# A nanobody against heat shock regulatory protein F33.4

The surface this nanobody covers on heat shock regulatory protein F33.4, from Betaproteobacteria, is mostly helical. It consists of a tryptophan and a patch of aliphatic side chains, bordered by arginines and a histidine-bearing loop.

Target sequence: MHVLDARARARLQNEDLQSALAGLDPRSRRIVEARWLIHEKPATLHDLGEEFGVSAERIRQVEVKAIQRMRASLMPLAATS

Starting nanobody: EVQLVESGGGLVQAGGSLRLSCAASGSILDPVAIGWYRQAPGKQRVVVASIFLEVVNLYSNSVKGRFTISRDNAKNTVYLQMNSLKPEDTAVYYCWLEWLDGSEYWGQGTQVTVSS

The structures and the effect of each sequence change are inferred by computation, and none is measured. Numbering is sequential along each chain and follows no antibody scheme. Substitutions are always in the binder, and each mutant is compared with the parent sequence, the best design up to that point.

## CDR2 and its neighbours

With S50E/L53Y/Y59L, the binder's predicted hold on the target loosens sharply. In the parent, L53 rests against target M70, R71 and L74, while S50 and Y59 make little contact. The mutant cannot be placed reliably, so there are no new contacts to explain the loss.

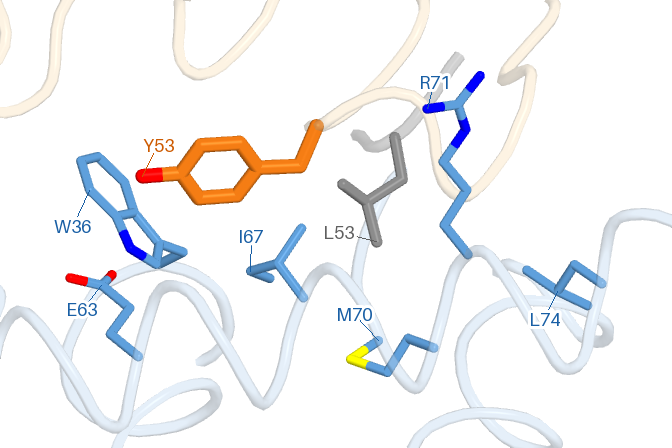
L53Y near target I67, M70, R71 and L74, with the old side chain gray, the new one orange and the target blue. Only one of the repeated predictions is pictured each time, with dashes for its possible hydrogen bonds; the description keeps to bonds found in a majority of the models.

A33N/S50N/E98R is predicted to be favorable and becomes the parent sequence. A33 and E98 both lay against target W36. Now N33 hydrogen-bonds to that residue's backbone, and R98 keeps the W36 contact while bonding to the backbone of target R35, despite their like charges. N50 only grazes target L37 and I38. The backbone bonds plausibly help, though no single substitution can take the credit.

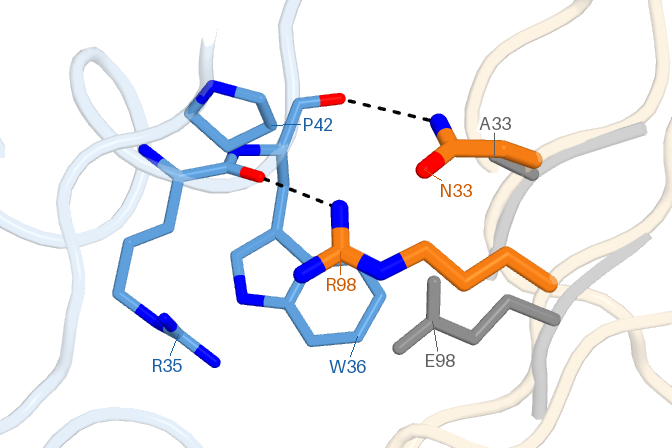
E98R and A33N beside target R35, W36 and P42.

The binder is next changed by E54G/W99Y, and predicted binding improves, so both are carried forward. Position 54 gives up a salt bridge to target R71, and Y99, like the tryptophan before it, hardly meets the target. The pose shifts: binder Y37 and N50 engage target H39, and V55 gains target L17 while losing a backbone bond to Q13. Glycine's flexibility may let CDR2 settle differently, but its effect is not isolated.

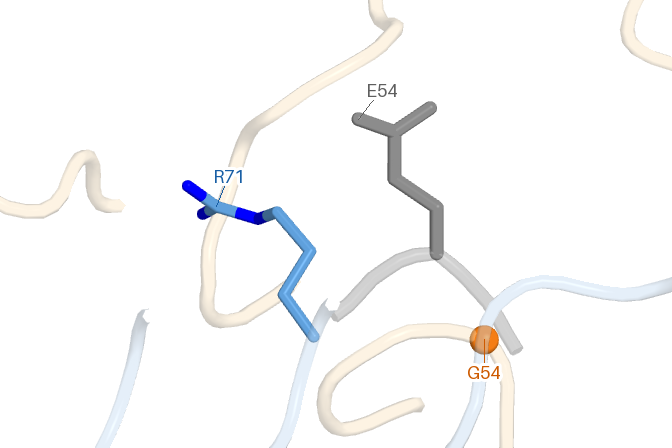
E54G and target R71.

## Around the target's W36 and H39

In the presence of N33S/F52L, modelled binding appears greatly diminished. F52 spans target L17, W36, L37, I67 and M70, whereas leucine only brushes L17 and L37. Serine also loses the bond from N33 to the target's W36 backbone. Both replacements are probably too small to reach the original partners.

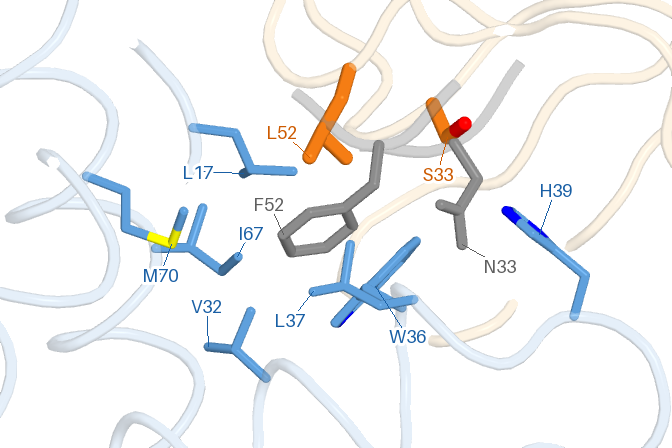
F52L and N33S among target L17, W36, L37, I67 and M70.

With N33A/N50S, the predicted grip loosens. These reversions remove the hydrogen bonds to the target's W36 backbone and H39, leaving alanine against W36 and serine scarcely in reach of H39. Binder D30 also loses its backbone bond to target R71. Because R98 is still present, the asparagines appear to contribute as a pair, or through one of the two.

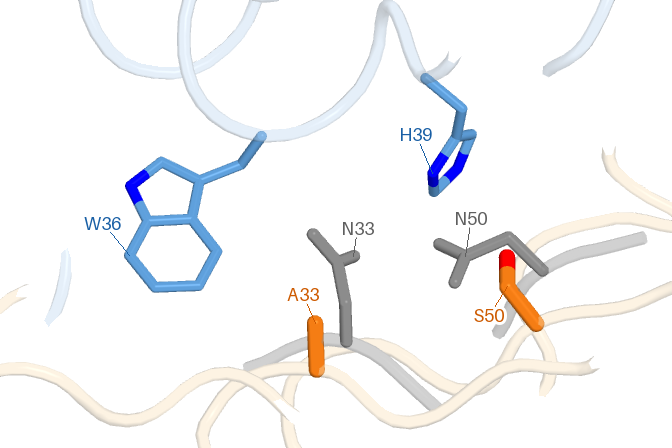
N33A and N50S beside target W36 and H39.

V32Y/N50Y is computed to be strongly unfavorable. Binder V32 nestles against target W36 and I67, but tyrosine finds no stable partner there. Y50 trades target H39 for a bond to the W36 backbone, while the pose shifts and binder N33 and Y37 lose their hydrogen bonds. The rings may be too bulky for the parent's arrangement.

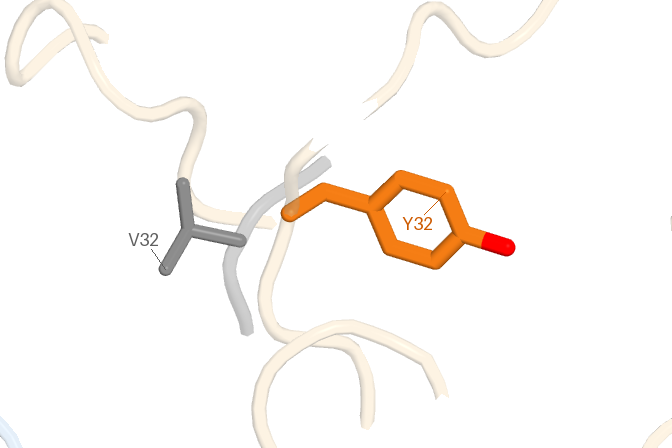
V32Y, with the old binder laid onto the new pose and no target residue close enough to draw.

Changing the binder by Y99L/L100P brings a large predicted impairment. Position 99 stays peripheral, but proline abandons the contacts L100 makes with target V64 and I67. Binder N50 and L58 also lose packing against target H39. Proline's short reach and constrained backbone make it the likelier cause.

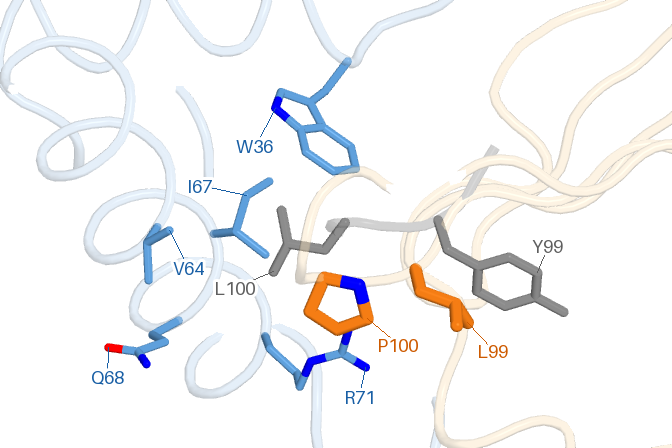
L100P and Y99L near target W36, V64, I67 and R71.

With N33H/F52R/V55I present, computed binding appears much weaker, and no dependable complex emerges. The substitutions replace the asparagine bonded to target W36, the central phenylalanine and the valine against target Q13 and L17. Putting a charge into the hydrophobic patch at position 52 is a plausible cost.

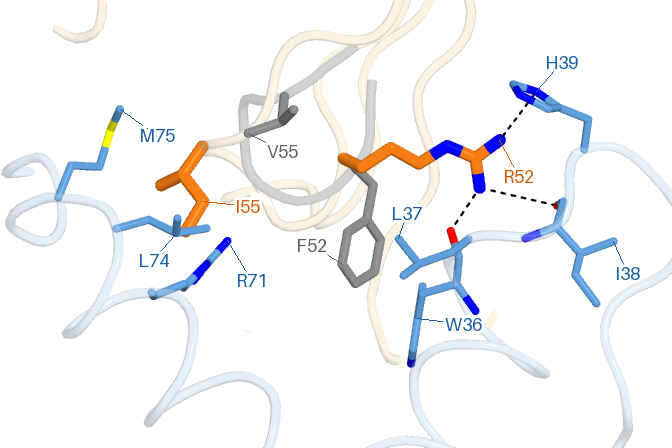
F52R and V55I near target W36, L37, H39 and L74.

## The CDR2 turn and its flanking strands

With L53W/G54I/V55A, the modelled hold slackens considerably. W53 keeps the leucine's partners and adds a bond to the backbone of target I67. I54 reaches target M75 and A78, while A55 lets go of L17. The pose shifts, however, breaking the bonds from binder D30 to target R71 and from binder Y37 to target H39. Local gains seem to come at the expense of the wider fit.

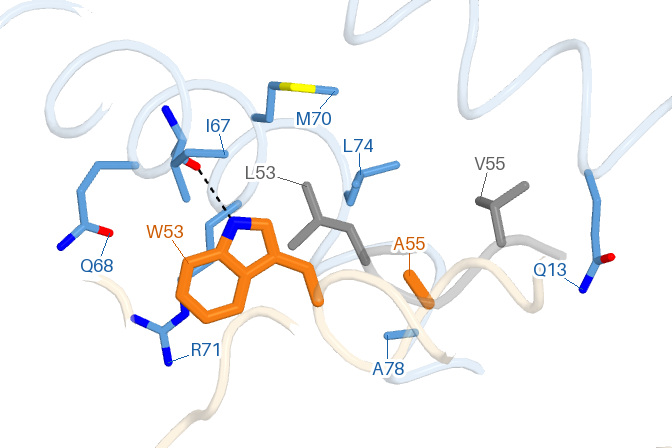
L53W and V55A near target Q13, I67, M70, R71 and L74.

F52D/L58F is strongly unfavorable in the prediction. Aspartate still touches target L37 and bonds to H39, but leaves the rest of the hydrophobic patch, and the binder shifts. F58 lies against target H39 much as leucine did. A small carboxylate is presumably a poor substitute for the ring at position 52.

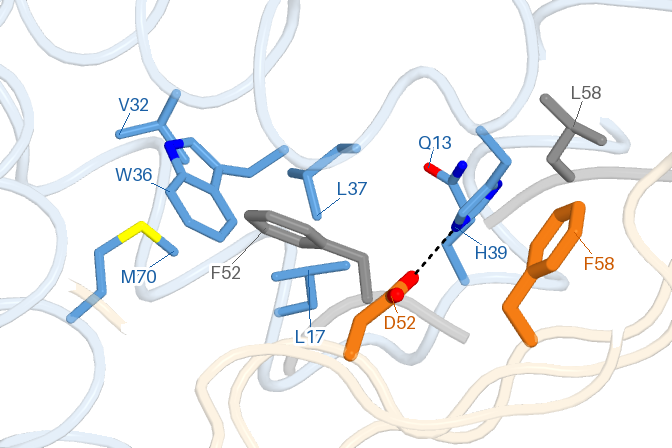
F52D and L58F among target L17, W36, L37, H39 and M70.

The binder is changed by N50D/V55T with essentially no net effect on predicted binding, and the parent is retained. Aspartate, similar in shape to asparagine, preserves both the packing and the hydrogen bond with target H39. Threonine sits more loosely than valine against target Q13 and L17. Binder N57 gains a bond to the backbone of target L37 while F52 loses target I67, so the changes may offset each other.

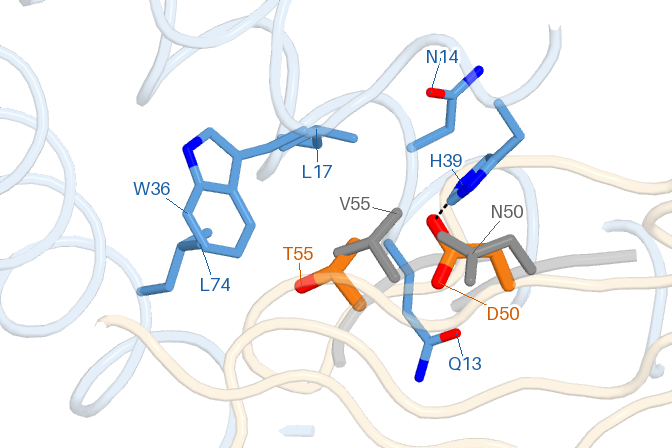
V55T and N50D near target Q13, L17, W36 and H39.

In the presence of L53Y/G54R, predicted binding appears diminished. Tyrosine keeps target R71 but exchanges M70 and L74 for I67, and arginine extends to target M75 and A78. As in the mutant carrying W53 and I54, binder D30 and Y37 lose their hydrogen bonds, again suggesting that bulk in this turn disturbs contacts elsewhere.

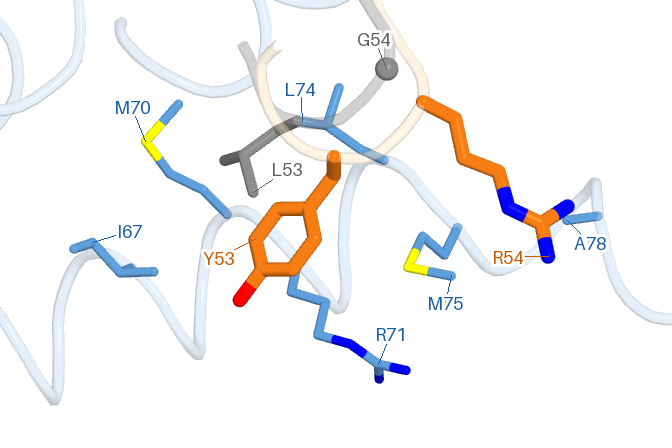
L53Y and G54R along target I67, M70, R71, L74, M75 and A78.

With F52R/G54A, the computed hold weakens severely, and no trustworthy pose is found. Alanine adds only a methyl group where glycine skimmed target Q13, while arginine removes the ring from the hydrophobic patch. F52R, common to this and an earlier unplaceable mutant, is the stronger suspect.

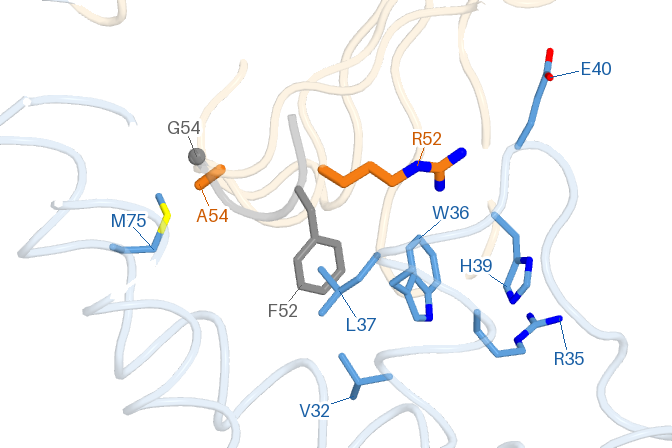
F52R and G54A near target W36, L37, H39 and M75.

## CDR1 and CDR3

N33S/R98H is predicted to be unfavorable. Histidine still lies against target W36 and removes the close approach of two arginines, but it makes no bond to the target's R35 backbone. Serine likewise fails to bond to the W36 backbone. Those bonds seem to be worth more than any relief of charge repulsion.

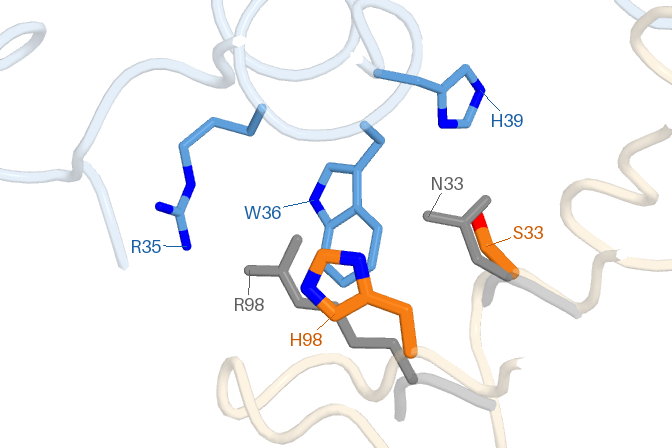
R98H and N33S beside target R35, W36 and H39.

Changing the binder by V32F/R98K/Y99K greatly impairs modelled binding. Phenylalanine at 32 loses target W36 and I67, as tyrosine did, and position 99 remains marginal. K98 touches target W36 without bonding to the R35 backbone, so positive charge alone does not appear to reproduce arginine's role. Binder D30 and Y37 also lose their hydrogen bonds.

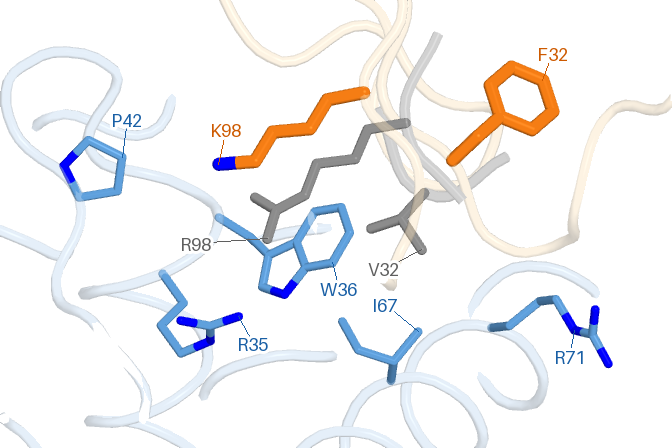
R98K and V32F near target R35, W36, I67 and R71.

With V32I/N33Q/N50L present, predicted binding appears much reduced. I32 keeps the valine's contacts and Q33 still bonds to the target's W36 backbone, but leucine, with no polar group, loses target H39. The pose shifts, and binder Y37 and V47 leave that histidine too. N50L is the obvious candidate, although the added length at 32 and 33 could contribute.

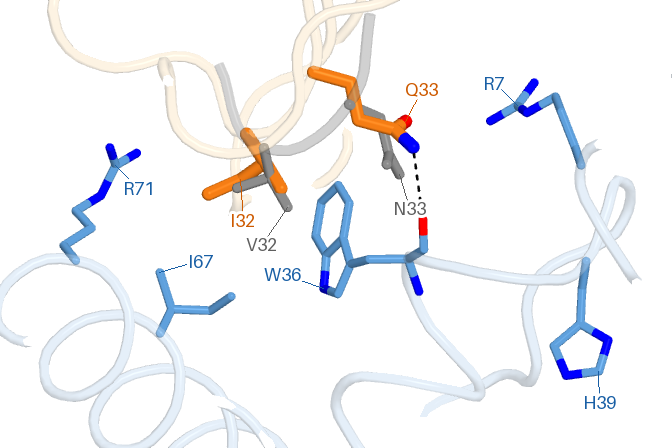
V32I and N33Q near target W36, H39, I67 and R71.

With P31Y/L53Y/R98Y, the expected hold loosens drastically. Tyrosines replace a proline that grazed target R71, the leucine against target M70, R71 and L74, and the arginine bonded to target R35. The resulting pose is too uncertain to say which matters most.

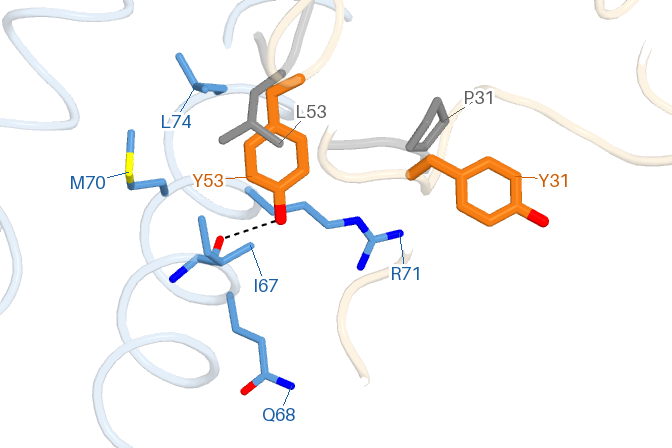
L53Y and P31Y near target I67, Q68, M70, R71 and L74.

## What the target asks of a binder

The best design carries A33N/S50N/E54G/E98R/W99Y. Its predicted binding is far better than that of the starting nanobody, and its interface is modelled with confidence.

Final nanobody: EVQLVESGGGLVQAGGSLRLSCAASGSILDPVNIGWYRQAPGKQRVVVANIFLGVVNLYSNSVKGRFTISRDNAKNTVYLQMNSLKPEDTAVYYCWLRYLDGSEYWGQGTQVTVSS

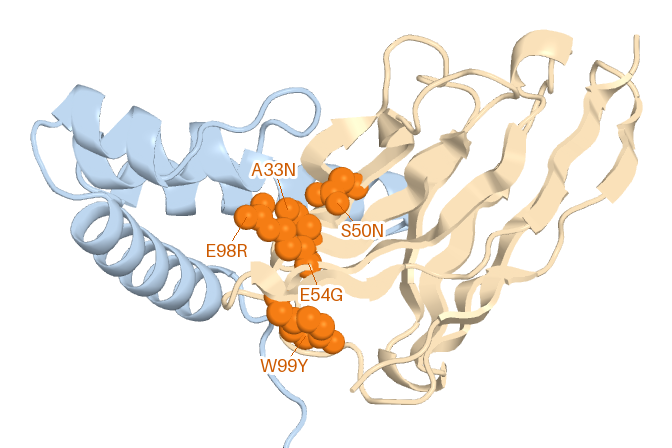
The final complex, with the target pale blue, the binder pale orange and side chains that differ from the start as orange spheres.

The predictions favor a hydrophobic centre built on binder F52, which covers target L17, W36, L37, I67 and M70. Around it they favor modest aliphatic side chains: binder V32 against target W36 and I67, L53 against M70, R71 and L74, and L100 against V64 and I67.

At the edge, they favor polar groups with the reach to make hydrogen bonds: binder N33 to the target's W36 backbone, R98 to its R35 backbone, and asparagine or perhaps aspartate at 50 to its H39. The binder's framework Y37 also bonds to that histidine, with V47, L58 and W96 gathered around it. Glycine suits position 54, even at the price of a salt bridge.

The predictions argue against small or charged residues at 52, aromatic rings at 32 and 53, bulk at 54, proline at 100, and any loss of the hydrogen bonds at 33, 50 and 98. Because every mutant combines substitutions, these preferences are inferences, firmest where a pattern recurs, as it does at F52.